# Design review: a minibinder against a bacterial CENP-V/GFA domain-containing protein

Target, CENP-V/GFA domain-containing protein: MHHTYRGACHCGRVTFELQAKLDYVMDCNCSVCRRGGALWHGTADQYLRILSGEEDLVLYQFHTRTAKHYFCKHCGIRPFSRPRLDPGKWVVNVRCIDEVDLAALPVRKFDGANWEIAAKALYAQRA

Starting binder: GLSPATKVALRRAKLATYEELMRRALESARAELRAERGGGEPPEDEVLRLANARVERIWRRVAPIFERLLAQ

This is the structural model for those sequences.
Amino acid sequence: MHHTYRGACHCGRVTFELQAKLDYVMDCNCSVCRRGGALWHGTADQYLRILSGEEDLVLYQFHTRTAKHYFCKHCGIRPFSRPRLDPGKWVVNVRCIDEVDLAALPVRKFDGANWEIAAKALYAQRA
Amino acid sequence: GLSPATKVALRRAKLATYEELMRRALESARAELRAERGGGEPPEDEVLRLANARVERIWRRVAPIFERLLAQ
């Protein structure tokens, strides 16, 4: 059952709307994610709408440059990104959604540090 | 409908296609920007901006093909 959530970076310039069933979050341990600390929820493109501040987003890419890591240029918070796992989809940082009780959500680990093996396993699980 | 093994293969192919498009686009963007600059090394952020723009235009046409196949 989808619910409409609103979220923002810390300074409030980047704001977004997410339509989702937030029943768990993903904790990725890849080199970027382990430093950033986001808790991700993956969603199809149509379920995330950027409401403001798209011009304040900075893009960071490394390695294959498939993933698009966005952060607010003013406060440094990463509100959402484009995952390598499925190009064209979003991962949304649920820590940016104040109404969510994160303590109530199961956290599932994604071994992004061993990305090729982890991705293959996740594709098989979701097939 | 598709078998689970076929769905996994299609998702891996979708990713491989995107990554090959990106690899080519980065190579092409570097060469073009280097030529514009008289052989100087172009800024990485400009290379990325051009490569991403090119890949995104192609991907807009390609991604739906994969999604239609996966929806079977």
């Amino acid at each position: 059952m989808h619910h409409t959530y609103r979220g923002a970076c810390h300074c409030g310039r980047v704001t977004f709307e997410l339509q989702a069933k937030l029943d768990y979050v993903m904790d990725c341990n890849c080199s970027v994610c382990r430093r950033g600390g986001a808790l991700w929820h993956g969603t199809a493109d149509q379920y995330l709408r950027i409401l403001s501040g798209e011009e304040d987003l900075v893009l960071y890419q490394f390695h294959t440059r498939t993933a698009k890591h966005y952060f607010c240029k003013h406060c440094g918070i990463r509100p959402f990104s484009r995952p390598r796992l499925d190009p064209g989809k979003w991962v949304v940082n649920v820590r940016c959604i104040d109404e969510v009780d994160l303590a109530a959500l199961p956290v599932r680990k994604f071994d992004g540090a061993n990305w090729e093996i982890a991705a293959k396993a996740l594709y098989a699980q979701r097939a | 409908g598709l078998s689970p093994a076929t769905k996994v293969a299609l998702r891996r192919a979708k990713l491989a296609t995107y990554e090959e498009l990106m690899r080519r686009a980065l190579e092409s963007a570097r060469a073009e920007l280097r030529a514009e600059r008289g052989g100087g090394e172009p800024p990485e952020d400009e290379v990325l901006r051009l490569a991403n723009a090119r890949v995104e235009r192609i991907w807009r046409r390609v991604a739906p093909i994969f999604e239609r196949l996966l929806a079977q």

Every structure and effect described here came from computational prediction, and none was measured.

## 1. Y18M+L26I+E44L

The Y18M+L26I+E44L variant was judged strongly detrimental to predicted binding. In the parent, here the starting binder, Tyr18 on helix 1 rested against target Thr66 and Pro87. Binder Leu26 touched target Arg65, which also formed a salt bridge with Glu44 on the binder's helix 2. The variant could not be placed reliably on the target, and the loss could not be assigned to any one substitution.

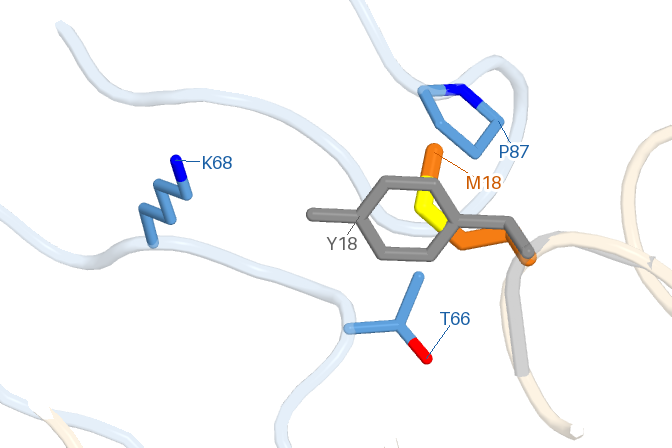
Y18M overlaid on the parent's pose near target Thr66, Lys68 and Pro87, with the old side chain gray, the new one orange and target residues blue. Dashes in these pictures mark polar contacts in a single prediction; the text follows the consensus of the predictions, so the two can differ.

## 2. R12E

When R12E was made in the binder, predicted binding went up. Arg12, on helix 1, had lain against target Lys120 and Tyr123, bringing its positive charge close to that of the lysine. Glu12 kept the same packing partners, so relief of charge repulsion was the likely source of the gain. This variant became the parent.

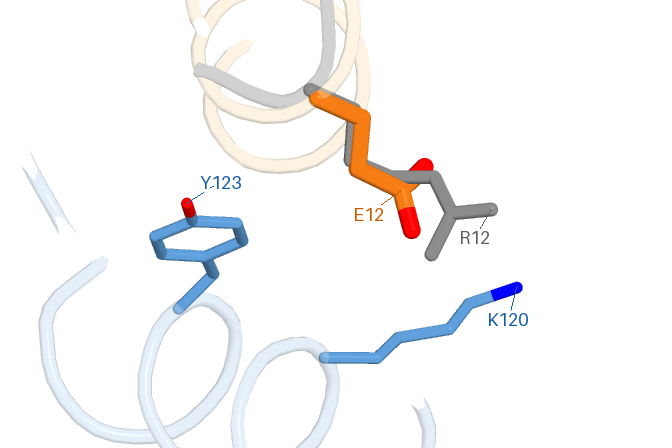
R12E beside target Lys120 and Tyr123.

## 3. R11H+Y18S+E67R

Grafting R11H+Y18S+E67R onto the parent greatly loosened its modelled grip on the target. Binder His11 still met target Tyr123 but lacked the salt bridge that Arg11 had made to target Asp86. The binder's small Ser18 only grazed target Thr66 and Pro87, and its Arg67 found no lasting partner.

The binder also shifted, parting its Leu15 from target Pro87 and breaking the hydrogen bond from its Glu19 to target Thr66. The damage thus reached beyond the substituted sites, with no single cause isolated.

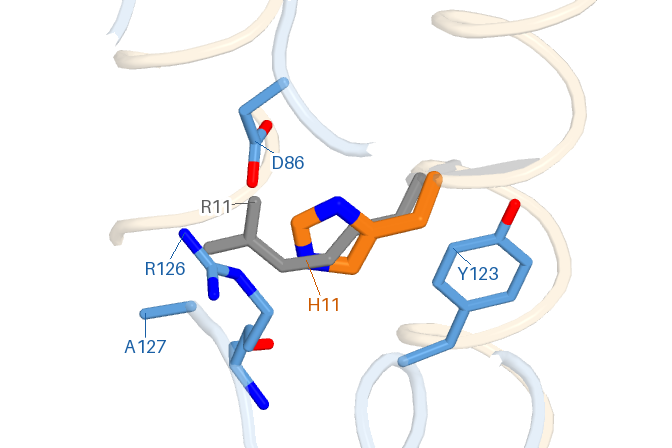
R11H with target Asp86, Tyr123, Arg126 and Ala127.

## 4. W59R

Modelling suggested that, upon W59R, the binder lost much of its affinity for the target. Trp59, on helix 2, had sat against target Pro87, and the variant had no dependable bound structure. An indole offers a broad, flat face to a proline ring, which a flexible, charged arginine probably could not replace.

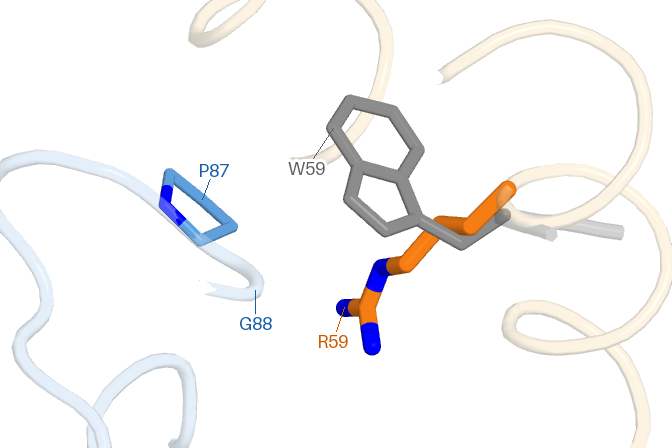
W59R overlaid on the parent's pose, with target Pro87 and Gly88.

## 5. E19T

The computed verdict on E19T was that it severely impaired binding. Binder Glu19, on helix 1, had contacted target Thr64, hydrogen-bonded to Thr66 and formed a salt bridge with Arg84. No trustworthy complex emerged for the variant. Threonine is shorter and neutral, so it presumably lacked both the reach and the charge for this polar site.

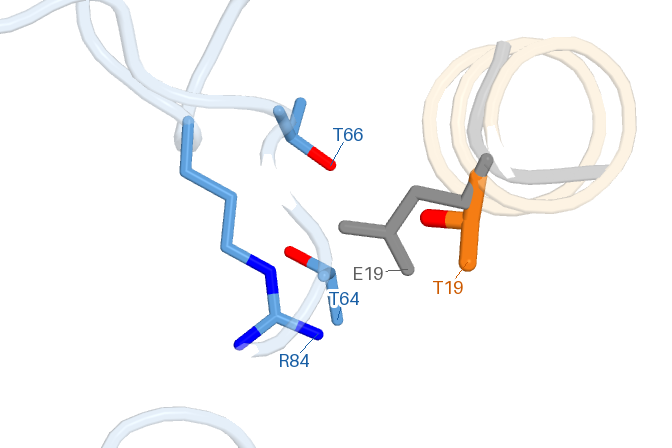
E19T overlaid on the parent's pose, with target Thr64, Thr66 and Arg84.

## 6. E67A

With E67A in the binder, predicted binding went down. Glu67, late in helix 2, had been close to the similarly charged target Asp86, whereas Ala67 made no consistent contact. Although that repulsion disappeared, binder Arg11 lost its salt bridge to Asp86, and binder Leu15 came away from target Pro87. The glutamate may have helped indirectly to keep this region arranged.

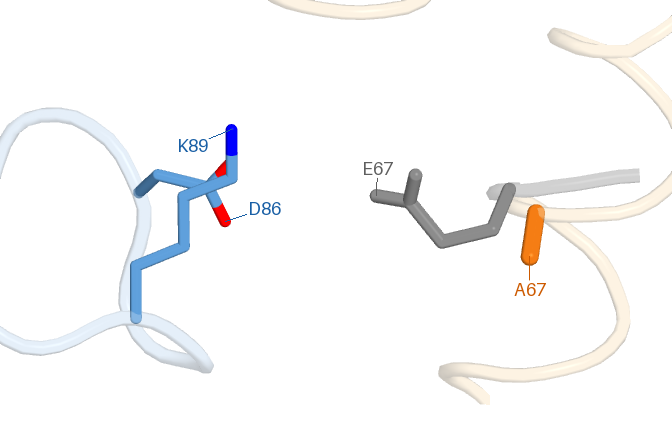
E67A near target Asp86 and Lys89.

## 7. N52D

Introducing N52D into the parent sharply weakened its predicted hold on the target. Asn52, on helix 2, had hydrogen-bonded to target Gln61. Asp52 instead lay against target Leu59 and Lys68, forming a salt bridge with the lysine. Binder Glu56 gained a bridge to target Arg82, while binder Leu48 lost contact with target Arg65. The new charge pairs apparently did not compensate for what was given up at Gln61 and Arg65.

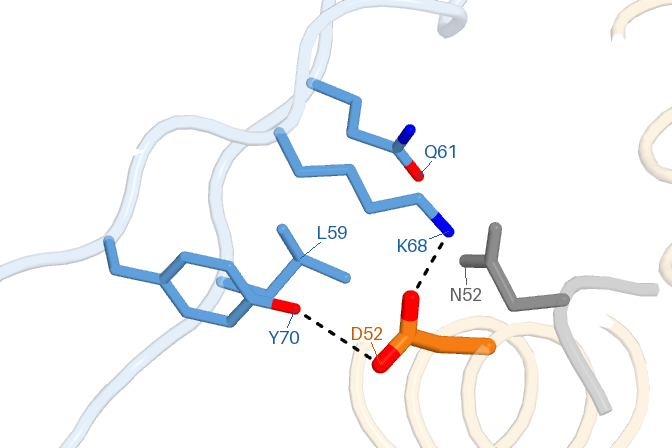
N52D among target Leu59, Gln61, Lys68 and Tyr70.

## 8. R11Y+E19F+E67Q

Upon R11Y+E19F+E67Q, the binder was modelled to lose a great deal of affinity. The substitutions removed the charges behind the salt bridges from binder Arg11 to target Asp86 and from binder Glu19 to target Arg84, and neutralized binder Glu67 near Asp86. The variant's position on the target was uncertain. Given E19T, losing Glu19 was a plausible cause, although this combination could not establish it.

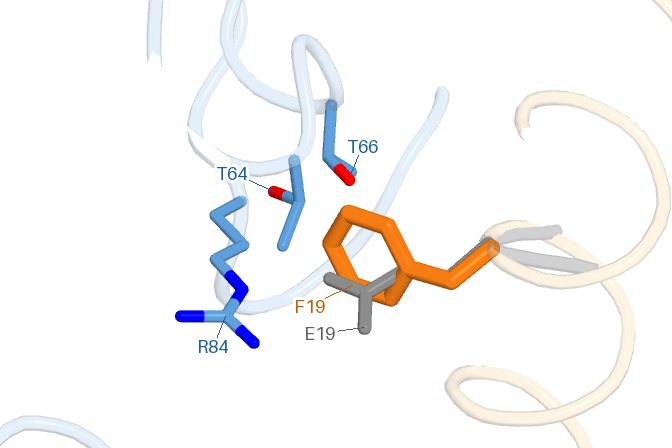
E19F overlaid on the parent's pose, with target Thr64, Thr66 and Arg84.

## 9. E56N

The E56N variant was judged essentially inconsequential for predicted binding, and the parent was kept. On helix 2, the salt bridge from binder Glu56 to target Lys68 gave way to a hydrogen bond from Asn56 to the same lysine. A neutral polar partner seemed to serve about as well as an acid here.

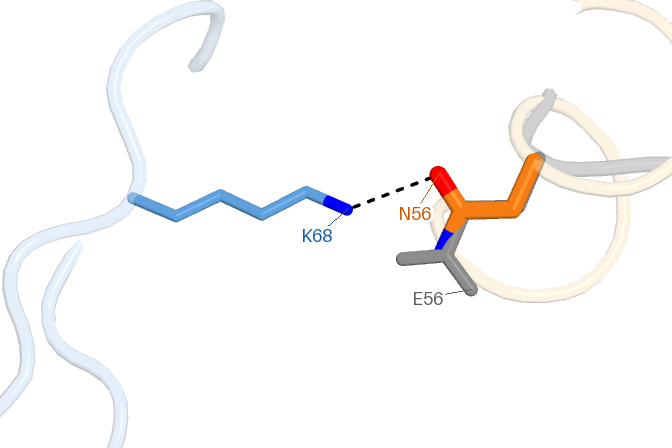
E56N facing target Lys68.

## 10. L15K

When L15K was made, expected binding fell steeply. Binder Leu15, on helix 1, had nestled among target Arg84, Pro87 and Trp115, and the variant yielded no reliable binding mode. Lysine would have put a positive charge into a largely nonpolar contact beside an arginine, probably a poor match in both respects.

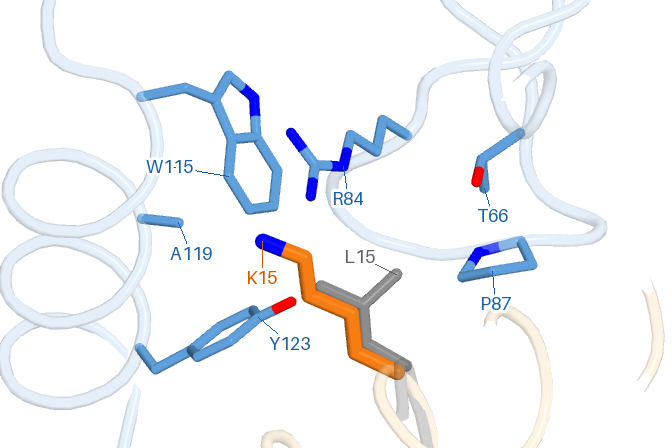
L15K overlaid on the parent's pose, with target Thr66, Arg84, Pro87, Trp115, Ala119 and Tyr123.

## 11. E44K

Grafting E44K onto the parent drastically loosened its computed grip. Binder Glu44 had been paired with target Arg65, and after the charge reversal the binder could not be positioned with confidence. An attraction had most likely become a repulsion. The first variant had also removed this acid, consistent with a preference for negative charge here.

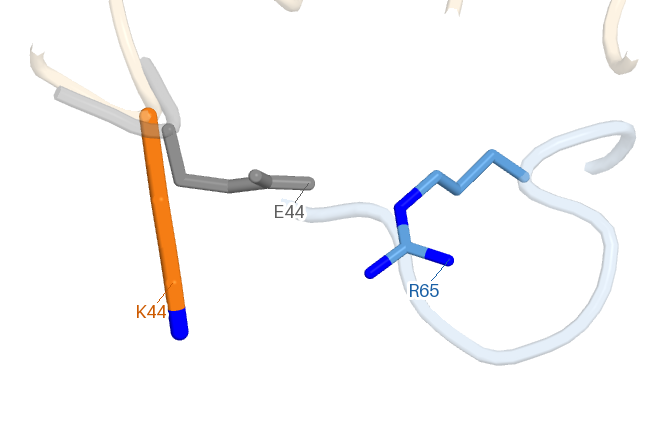
E44K overlaid on the parent's pose, with target Arg65.

## 12. L48E

Modelling suggested that, upon L48E, the binder gained affinity. Leu48, a turn along helix 2 from Glu44, had simply leaned against target Arg65. Glu48 preserved that packing and added a salt bridge, which plausibly explained the improvement: glutamate can lie along an arginine while also pairing with its charged tip. This variant, carrying R12E+L48E, became the parent.

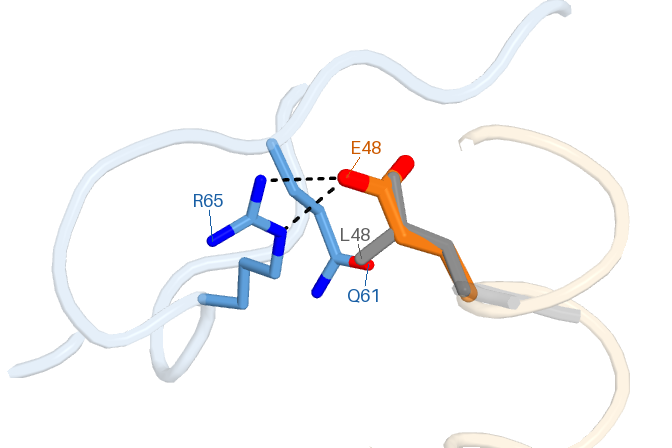
L48E with target Gln61 and Arg65.

## 13. K14Q+Y18T+M22Q

The prediction rated K14Q+Y18T+M22Q highly detrimental. Along the parent's helix 1, Lys14 had formed a salt bridge with target Asp86 while lying near target Lys89, Tyr18 had covered target Thr66 and Pro87, and Met22 had touched target Arg65. The variant had no credible bound arrangement. Every variant that replaced Tyr18 fared much worse, hinting that its ring mattered, but each carried other substitutions too.

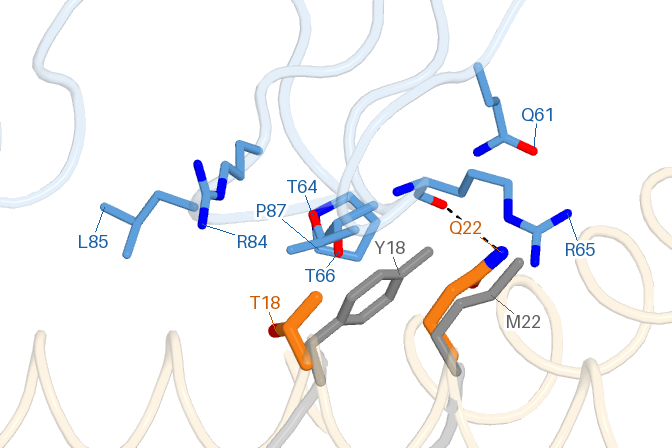
Y18T and M22Q with target residues including Arg65, Thr66 and Pro87.

## 14. K14D+E19S+W59M

With K14D+E19S+W59M in place, predicted binding dropped sharply. An acid replaced the binder lysine that had paired with target Asp86, and serine removed the charge facing target Arg84. Methionine replaced binder Trp59, which in this parent both lay against target Pro87 and hydrogen-bonded to its backbone. The complex was too uncertain to interpret. Substitutions at binder positions 19 and 59 had each been damaging alone, so little could be concluded about K14D.

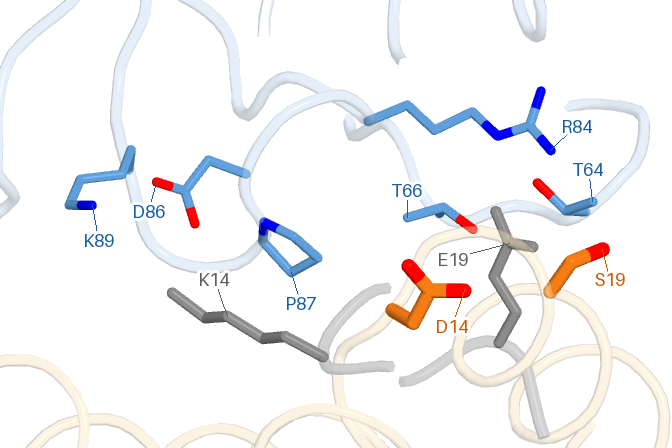
E19S and K14D overlaid on the parent's pose, with target residues including Thr66, Arg84, Asp86 and Lys89.

## 15. L15A

Placing L15A in the parent greatly weakened its modelled hold. Alanine removed most of the binder side chain that had fitted against target Arg84, Pro87 and Trp115, and no convincing pose remained. Since alanine introduced no charge, this result and L15K together suggested that the site needed nonpolar bulk.

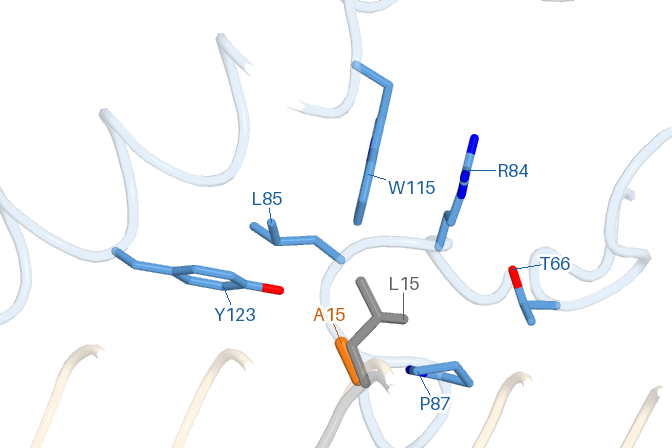
L15A with target residues including Arg84, Pro87 and Trp115.

## 16. M22Y

Modelling indicated that the binder lost affinity upon M22Y. Like the methionine before it, binder Tyr22 touched target Arg65, and it added a hydrogen bond to target Gln61. However, binder Glu19 lost its packing against target Thr64, binder Glu67 lost a salt bridge it had by then with target Lys89, and binder Arg30 came near the positive Arg65. Accommodating the larger ring seemed to cost more than the hydrogen bond returned.

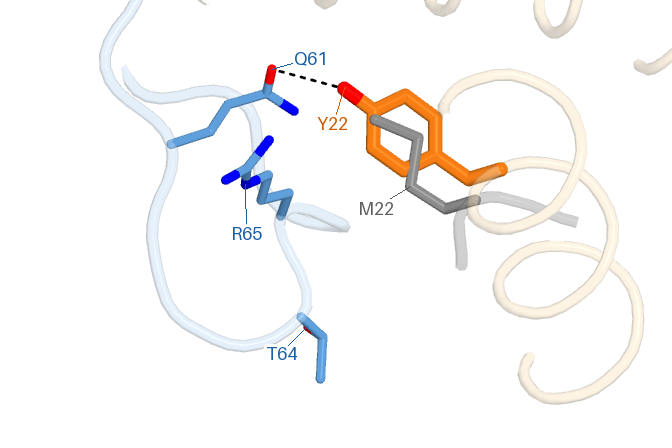
M22Y beside target Gln61, Thr64 and Arg65.

## 17. R11Y+K14R+E56D

The R11Y+K14R+E56D variant was judged beneficial for predicted binding and was kept. Binder Tyr11 gave up the arginine's salt bridge to target Asp86, but escaped repulsion from target Lys89 and lay against target Arg126 as well as Tyr123. Binder Arg14 maintained its position's bridge to Asp86 and added a hydrogen bond to the backbone of target Leu85, despite the nearby Lys89 and Arg126. Binder Asp56 paired with target Lys68, whereas Glu56 had lacked a stable contact in this parent.

Elsewhere, binder Pro4 gained contact with target Ala127, binder Glu67 no longer sat close to Asp86, and binder Leu15 lost contact with target Pro87. No substitution could be credited alone, although R11Y was evidently tolerable here, unlike the combination that contained it in variant 8.

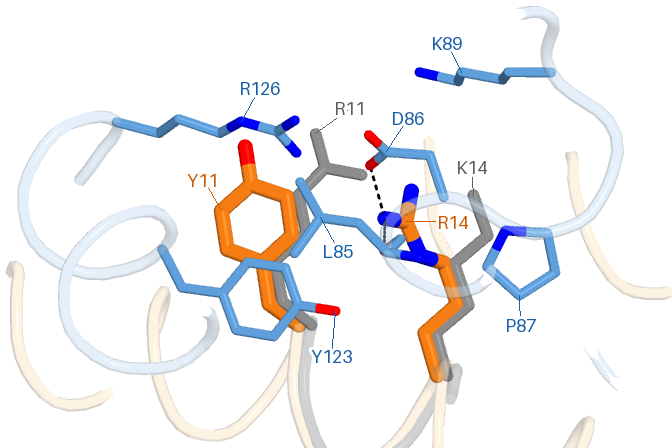
K14R and R11Y with target Leu85, Asp86, Pro87, Lys89, Tyr123 and Arg126.

## The resulting design

The best design was variant 17, carrying R11Y+R12E+K14R+L48E+E56D. It was predicted to bind far better than the starting binder, with a confidently modelled interface in which binder Glu12 and Glu67 formed salt bridges with target Lys120 and Lys89, respectively.

Final binder: GLSPATKVALYEARLATYEELMRRALESARAELRAERGGGEPPEDEVERLANARVDRIWRRVAPIFERLLAQ

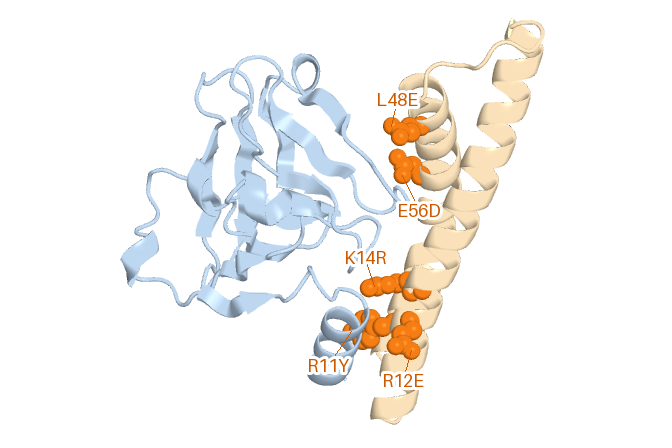
The whole final complex, with the target pale blue, the binder pale orange and side chains that differ from the start as orange spheres.

## What the target wanted from a binder

The predictions favored a nonpolar center, with binder Leu15 against target Arg84 and Trp115, and binder Trp59 against target Pro87. Binder Tyr18 probably belonged to this group, though it was never varied alone.

Around that center, they favored acids facing the target's basic residues: binder Glu19 at target Arg84, Glu44 and Glu48 at target Arg65, and Glu12 at target Lys120. Added acid was not always welcome, since binder position 52 did much better with a neutral asparagine directed at target Gln61. Binder position 56 accepted either an acid or an amide near target Lys68, while Tyr11, Arg14 and Asp56 were supported only as a set.

The predictions argued against shrinking or charging binder Leu15, exchanging Trp59 for arginine, replacing Glu19 with a short neutral residue, or reversing the charge of Glu44. Less severely, they disfavored tyrosine at position 22 and alanine at position 67. A new salt bridge or hydrogen bond was no assurance of better predicted binding when it came at the expense of existing contacts.